Researcher: The target is a DUF4412 domain-containing protein from Pseudomonadota, possibly a single domain of it. DUF marks a domain of unknown function.
Target sequence: MFKQLATMAILFFAQAAYAEWIFVNKVDEFTDKQVRYAAYSDAEHRVQLSYEGKAVWVFISRKKIGTIEPNGLIEIRVDKNKPRVIDPVKSKQLEKLLGQSTFQWEPATVGFLLWHGAEEEGCGYIGELLQGQELKVRYQISSLERDTFSASLVGAKQIIVNGLGLTKCGQ
The binder is a minibinder of 67 residues.
Starting binder sequence: DEAKPRRVFERLKKEFAEEPTRKAKRRWLAEVADLVESVDSVSSFAEALKDFILRAVVNLRFDDVLD
Where on the target does it sit?

Modeller: Mostly on one helix and the strands beside it. The helix offers Lys90, Gln93, Leu94, Leu97 and Leu98. One strand supplies Leu113, Leu114, Trp115 and His116, another Arg84, Val85 and Ile86, and Glu121 lies on a separate helix. So the site is a greasy patch with charges around it. The binder covers it with its helices 2, 3 and 4 and the loops near its end. The structures and the changes in binding are all computed by a model that judges predicted interfaces; none of it is measured.

Researcher: Start with helix 3 of the binder, where Ile53 packs against the target's Leu98. Good or bad for binding: asparagine in place of Ile53?

Modeller: Bad, and by a large margin in the prediction, so the starting design remains the working design. The model settles on no clear placement for the variant, which leaves no new contacts to read. A likely reason is that asparagine puts a polar group where a greasy one met leucine.

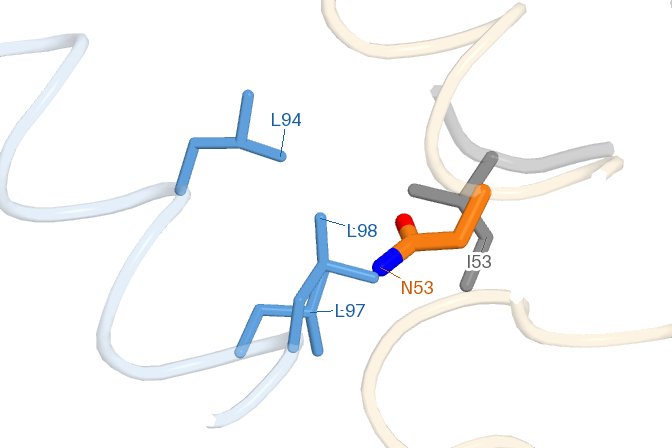
Asparagine in place of the binder's Ile53, near the target's Leu94, Leu97 and Leu98, with the old side chain gray, the new one orange, the target's residues blue, and the variant laid onto the earlier design's pose. Only one of the repeated predictions is pictured each time, with dashes for its possible hydrogen bonds; the text goes by what most predictions agree on, which may be fewer bonds.

Researcher: Further along helix 3, the binder's Asn59 packs on the target's Trp115 and His116. Its side chain hydrogen-bonds to the backbone of His116, and its own backbone bonds to Arg84. Would leucine in place of Asn59 help or hurt the interaction with the target?

Modeller: Hurt, and the predicted loss is large. The working design is unchanged. Again the model gives no trustworthy pose, so the new contacts are unknown. Leucine cannot form the side-chain hydrogen bond that asparagine makes to His116, which probably matters here.

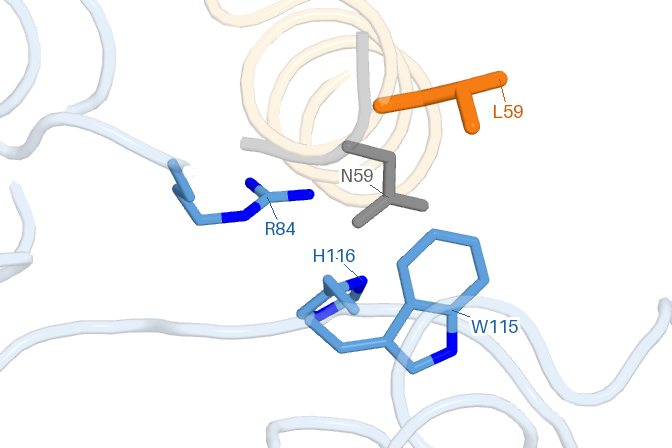
Leucine in place of the binder's Asn59, beside the target's Arg84, Trp115 and His116.

Researcher: Next is Leu54, also on helix 3, which packs against the target's Leu98 and His116. Say whether asparagine in place of Leu54 hurts or helps the binder's binding to the target.

Modeller: It hurts, with a steep predicted drop, and the mutation is not kept. No reliable arrangement of the interface comes out for this variant. Leu54 is a greasy side chain touching a leucine, and a polar amide is probably a poor substitute.

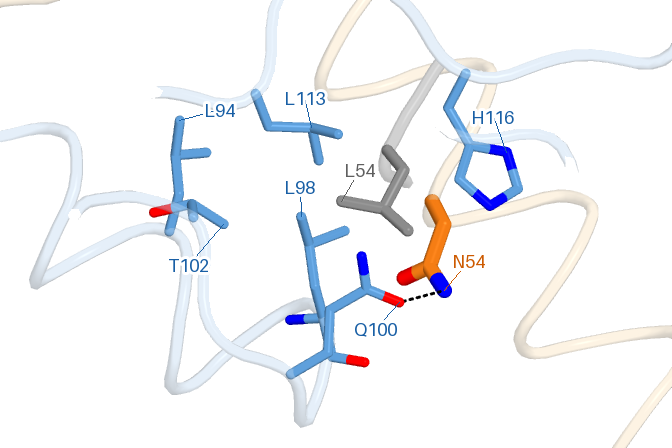
Asparagine in place of the binder's Leu54, with the target's Leu98, Leu113 and His116 among the residues drawn.

Researcher: Back to Asn59, with its contacts to Arg84, Trp115 and His116 as before. Good or bad for binding: threonine in place of Asn59?

Modeller: Bad, according to the model, though the loss is plain rather than large. The working design keeps its asparagine. The pose is too uncertain to say what threonine touches. Threonine is polar and can hydrogen-bond, so polarity alone seems not to be enough; what it shares with leucine is the lack of asparagine's amide group.

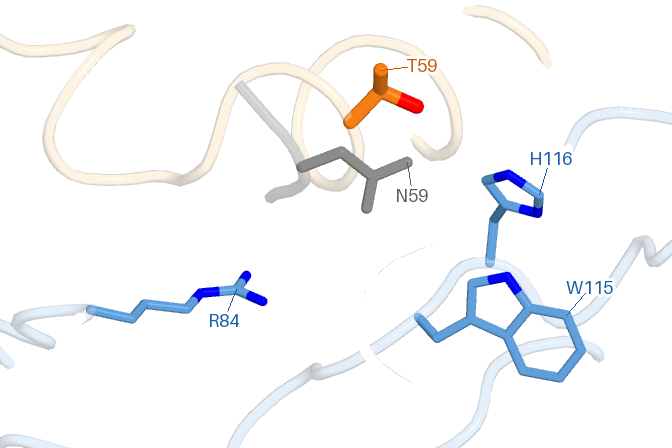
Threonine in place of the binder's Asn59, beside the target's Arg84, Trp115 and His116.

Researcher: Now helix 4, where the binder's Leu66 packs on Lys90 and Gln93 of the target. Would histidine in place of Leu66 help or hurt the interaction with the target?

Modeller: Hurt, with a large predicted loss, so Leu66 stays. The model cannot place this variant with confidence. Histidine is more polar than leucine, and that may be what this position tolerates badly.

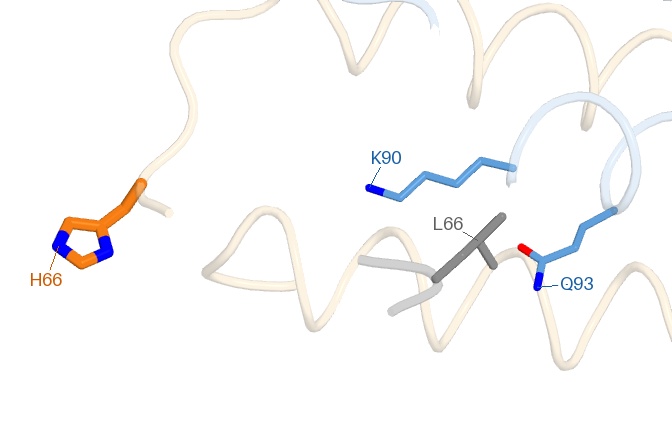
Histidine in place of the binder's Leu66, near the target's Lys90 and Gln93, with the variant laid onto the earlier design's pose.

Researcher: Same position, same old contacts with Lys90 and Gln93. Say whether phenylalanine in place of Leu66 hurts or helps the binder's binding to the target.

Modeller: It helps, a clear gain in the prediction, and the mutation is carried forward. Phe66 packs on Gln93, Leu94 and Leu97 of the target, and elsewhere the backbone of the binder's Val58 picks up a hydrogen bond to Arg84. The larger, nonpolar ring probably covers more of the target's leucines.

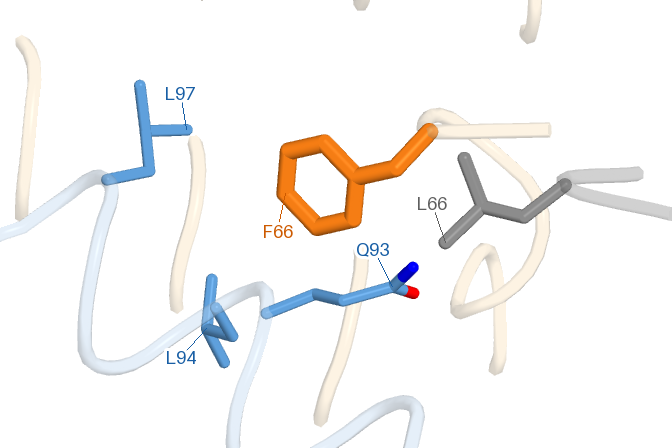
Phenylalanine in place of the binder's Leu66, near the target's Gln93, Leu94 and Leu97, with the old binder laid onto the new pose.

Researcher: With Phe66 in the working design, move to helix 2, where the binder's Val36 packs on the target's Leu97. Good or bad for binding: leucine in place of Val36?

Modeller: Good, as the model sees it, by a plain margin. Leu36 joins Phe66 in the working design. It touches the same target residue, Leu97, so the list of contacts shows nothing new. The modest reading is that a slightly larger greasy side chain fills the space against Leu97 better.

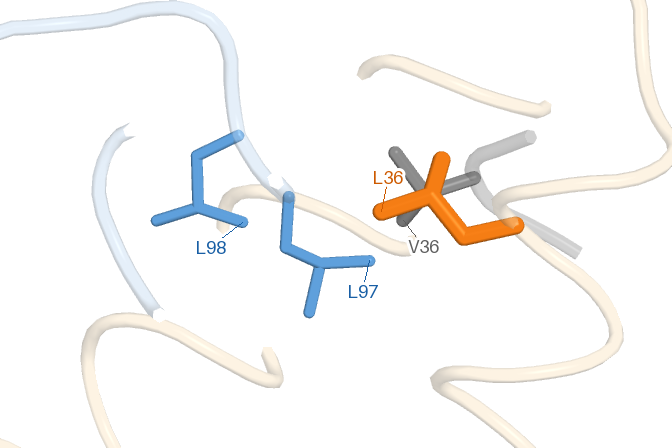
Leucine in place of the binder's Val36, near the target's Leu97 and Leu98.

Researcher: Return to helix 4, where Phe66 now packs on the target's Gln93, Leu94 and Leu97. Would tyrosine in place of Phe66 help or hurt the interaction with the target?

Modeller: Hurt, and badly in the prediction, so phenylalanine stays. Tyr66 makes only slight contact with Lys90, Gln93 and Leu94. The binder also loses Glu37's packing on Leu97, Arg55's salt bridge with Glu121 and Asp63's packing on Lys90. Tyrosine differs from phenylalanine only by a hydroxyl, so that polar group is the likely culprit among these leucines.

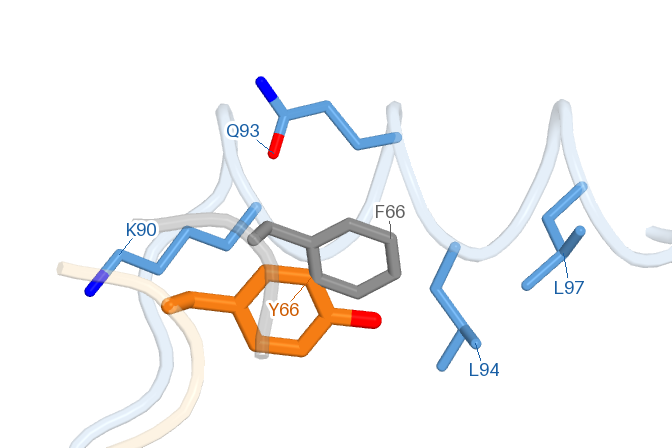
Tyrosine in place of the binder's Phe66, near the target's Lys90, Gln93, Leu94 and Leu97.

Researcher: The binder's last residue, Asp67, sits in a loop and forms a salt bridge with the target's Lys90. Say whether tyrosine in place of Asp67 hurts or helps the binder's binding to the target.

Modeller: It hurts, by a plain margin in the model, and Asp67 is retained. Tyr67 still hydrogen-bonds to Lys90 and packs on it, so contact is not what goes missing. The negative charge is, and it probably suits the lysine better.

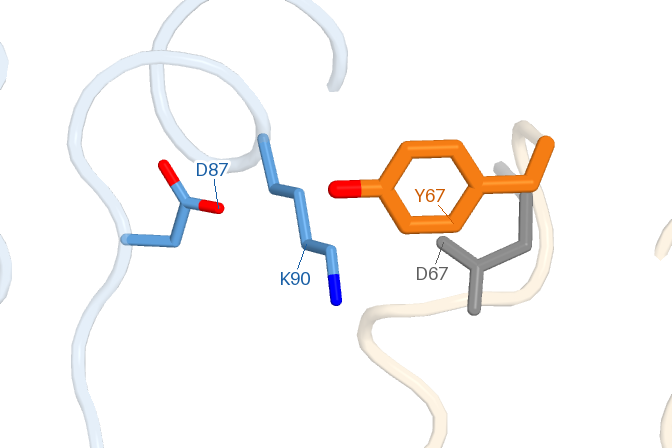
Tyrosine in place of the binder's Asp67, near the target's Asp87 and Lys90.

Researcher: On helix 3, the binder's Lys50 packs on the target's Leu98 and hydrogen-bonds to its backbone. Good or bad for binding: glutamine in place of Lys50?

Modeller: Bad, by a clear predicted margin, and the working design keeps its lysine. The contacts do not explain this, because Gln50 has the same packing and the same hydrogen bond. What is lost is the positive charge, but no charged partner is seen for it, so that remains a guess.

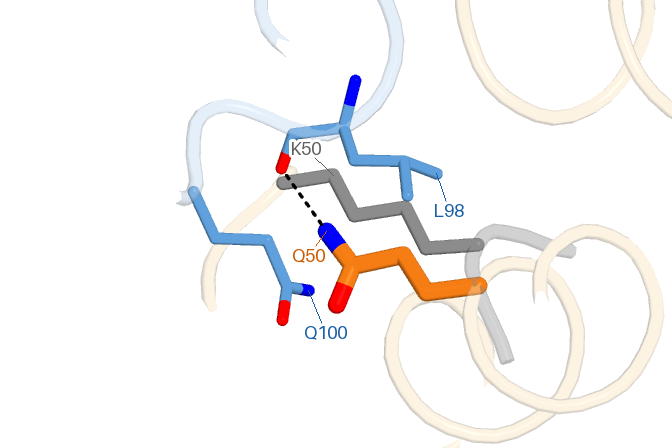
Glutamine in place of the binder's Lys50, near the target's Leu98 and Gln100.

Researcher: Back on helix 2, Leu36 packs on the target's Leu97. Would alanine in place of Leu36 help or hurt the interaction with the target?

Modeller: Hurt, with a large expected loss, so Leu36 holds its place. Ala36 hardly reaches Leu97. Alanine is nonpolar too, so size looks like the issue: the small side chain leaves the target's leucine poorly covered.

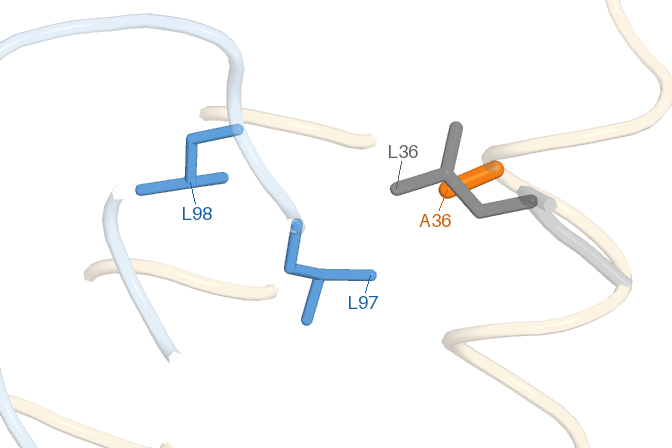
Alanine in place of the binder's Leu36, near the target's Leu97 and Leu98.

Researcher: Val57, on helix 3 of the binder, packs on the target's Leu94. Say whether isoleucine in place of Val57 hurts or helps the binder's binding to the target.

Modeller: Neither, on the model's estimate; the two come out about level, and the working design keeps valine. Ile57 packs on Leu94 just as Val57 does. The two side chains are alike in character and close in size, which fits the flat result.

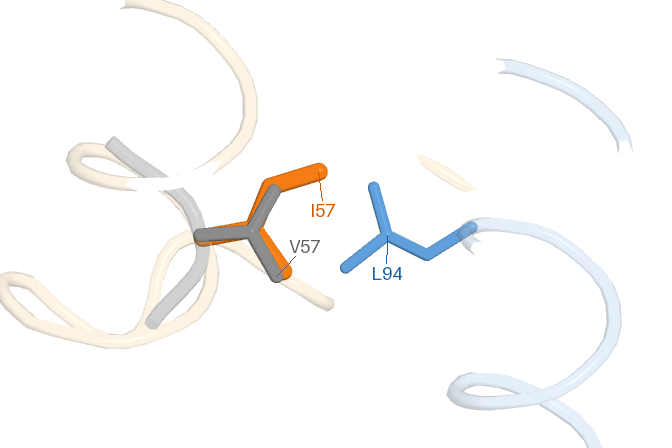
Isoleucine in place of the binder's Val57, near the target's Leu94.

Researcher: Position 66 once more, where Phe66 packs on Gln93, Leu94 and Leu97 of the target. Good or bad for binding: isoleucine in place of Phe66?

Modeller: Bad, a plain loss in the prediction, and Phe66 remains. Ile66 still packs on Gln93 and Leu94 but no longer on Leu97. Two contacts with the target's Lys90 also go, Asp63's packing and Asp67's salt bridge. Isoleucine is greasy but smaller and has no ring, so it probably covers less.

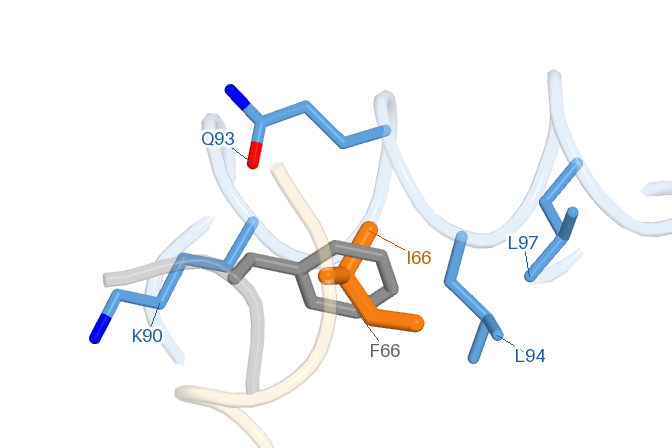
Isoleucine in place of the binder's Phe66, near the target's Lys90, Gln93, Leu94 and Leu97.

Researcher: Lys50 again, with its packing on Leu98 and its hydrogen bond to that residue's backbone. Would isoleucine in place of Lys50 help or hurt the interaction with the target?

Modeller: Hurt, by a plain predicted margin, so lysine stays in the working design. Ile50 packs on Leu98 but cannot make the side-chain hydrogen bond. Also gone are Glu37's packing on Leu97 and Arg61's hydrogen bond to the backbone of Val85. The lost bond may contribute, but glutamine kept it and still fell behind, so it cannot be the whole story.

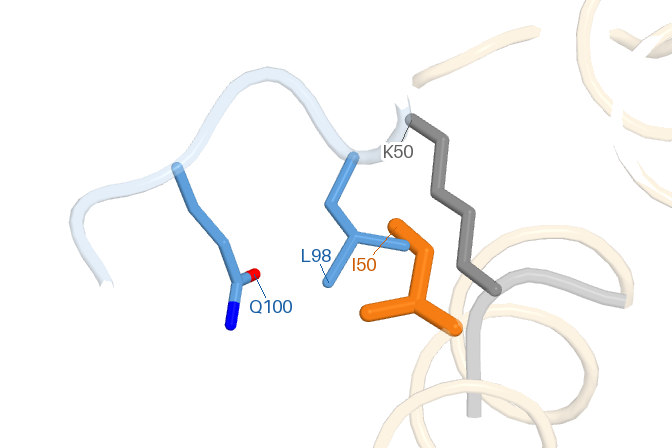
Isoleucine in place of the binder's Lys50, near the target's Leu98 and Gln100.

Researcher: On helix 4, the binder's Asp63 packs on the target's Lys90. Say whether serine in place of Asp63 hurts or helps the binder's binding to the target.

Modeller: It hurts, and the modelled loss is large, so Asp63 is kept. Ser63 has little contact left with Lys90. Serine is smaller and carries no charge, whereas aspartate's negative charge suits a nearby lysine.

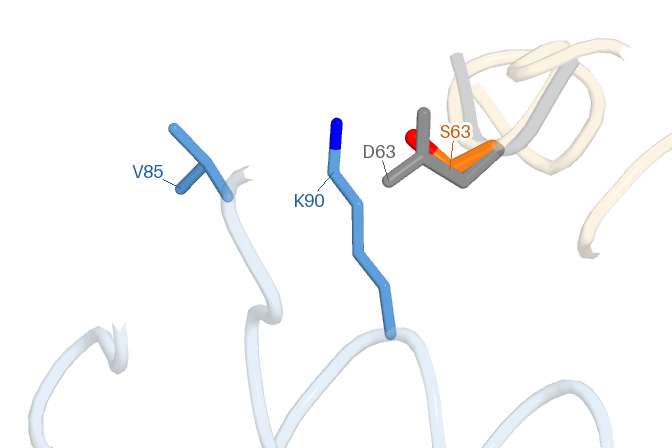
Serine in place of the binder's Asp63, near the target's Val85 and Lys90.

Researcher: Ile53 on helix 3 now packs on both Leu97 and Leu98 of the target. Good or bad for binding: threonine in place of Ile53?

Modeller: Bad, with a large drop in predicted binding, and isoleucine stays. The model offers no dependable pose, so threonine's contacts cannot be read. Threonine, like asparagine in the earlier round, brings a polar group to a spot facing leucines.

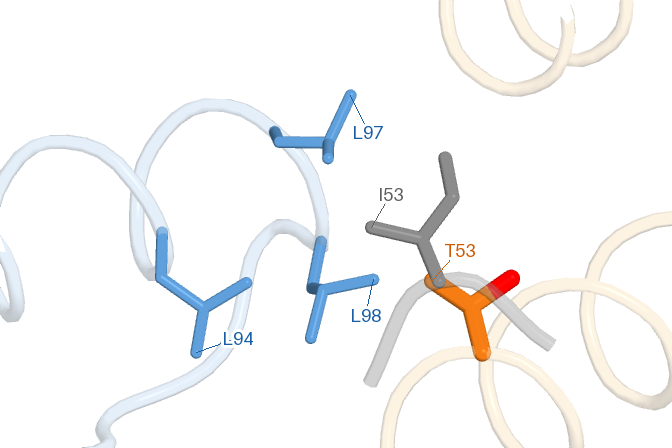
Threonine in place of the binder's Ile53, near the target's Leu94, Leu97 and Leu98.

Researcher: On helix 2, the binder's small Ala33 packs on the target's Leu97. Would isoleucine in place of Ala33 help or hurt the interaction with the target?

Modeller: Help, by a plain predicted margin, and Ile33 enters the working design alongside Leu36 and Phe66. It packs on Leu97 as alanine did, while the binder's Leu54 gains packing on Leu113. The larger greasy side chain probably covers Leu97 more fully.

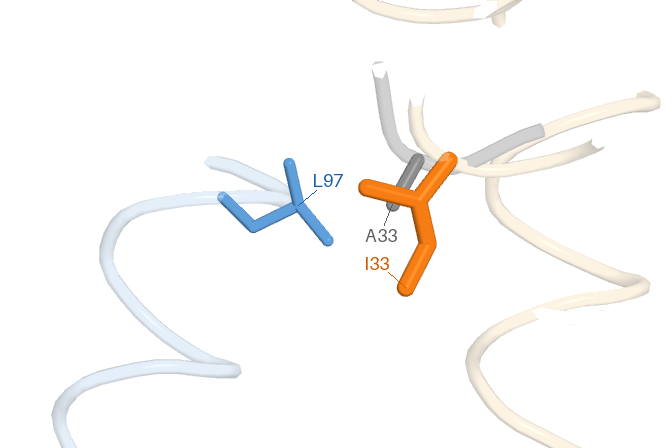
Isoleucine in place of the binder's Ala33, near the target's Leu97.

Researcher: Glu37, also on helix 2, packs on the target's Leu97. Say whether arginine in place of Glu37 hurts or helps the binder's binding to the target.

Modeller: Neither; the prediction puts the two about level, and Glu37 stays. Arg37 still packs on Leu97. Asn59's backbone gains a hydrogen bond to Arg84, while Lys50 loses its bond to the backbone of Leu98. Reversing the charge changes little, so charge seems to matter little at this position.

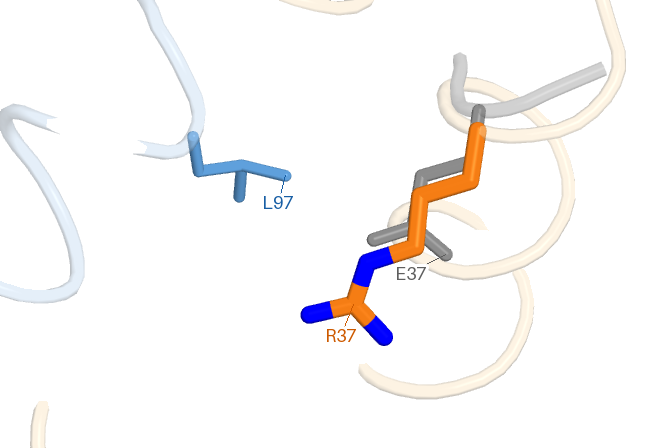
Arginine in place of the binder's Glu37, near the target's Leu97.

Researcher: Which design is the overall best, then?

Modeller: The one with Ile33, Leu36 and Phe66, which is predicted to bind far better than the starting design, with a confident modelled interface. Each of the three mutations gave a predicted gain in its own round.
Final binder sequence: DEAKPRRVFERLKKEFAEEPTRKAKRRWLAEVIDLLESVDSVSSFAEALKDFILRAVVNLRFDDVFD

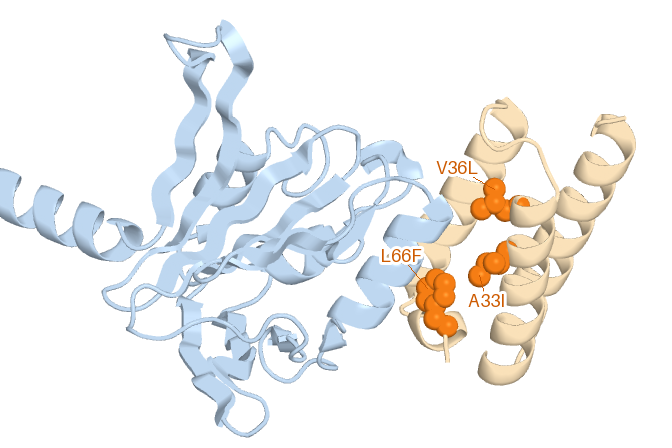
The whole final complex, with the target pale blue, the binder pale orange, and the side chains that differ from the start shown as orange spheres.

Researcher: What does this target want from a binder?

Modeller: The predictions favor greasy side chains of good size over the target's leucines. Positions 33 and 36 of the binder do best with isoleucine and leucine against Leu97, and alanine is the weaker choice at both. Position 66 favors phenylalanine: leucine and isoleucine are greasy but weaker, while histidine and tyrosine show that a ring carrying polar groups does not serve. Ile53 and Leu54 should stay nonpolar, since every polar replacement tried there is predicted to be much worse. At position 57, valine and isoleucine do equally well.

Around that patch, the needs are more specific. Asn59 is best left alone, as both leucine and threonine fall short next to Trp115 and His116. Asp63 and Asp67 favor a negative charge near Lys90. Lys50 is also best kept, though the contacts do not fully show why. Position 37 accepts either charge. The things to avoid are polar groups facing the leucines, small side chains against Leu97, and the loss of the aspartates beside Lys90. Whether any of these designs really binds remains unknown.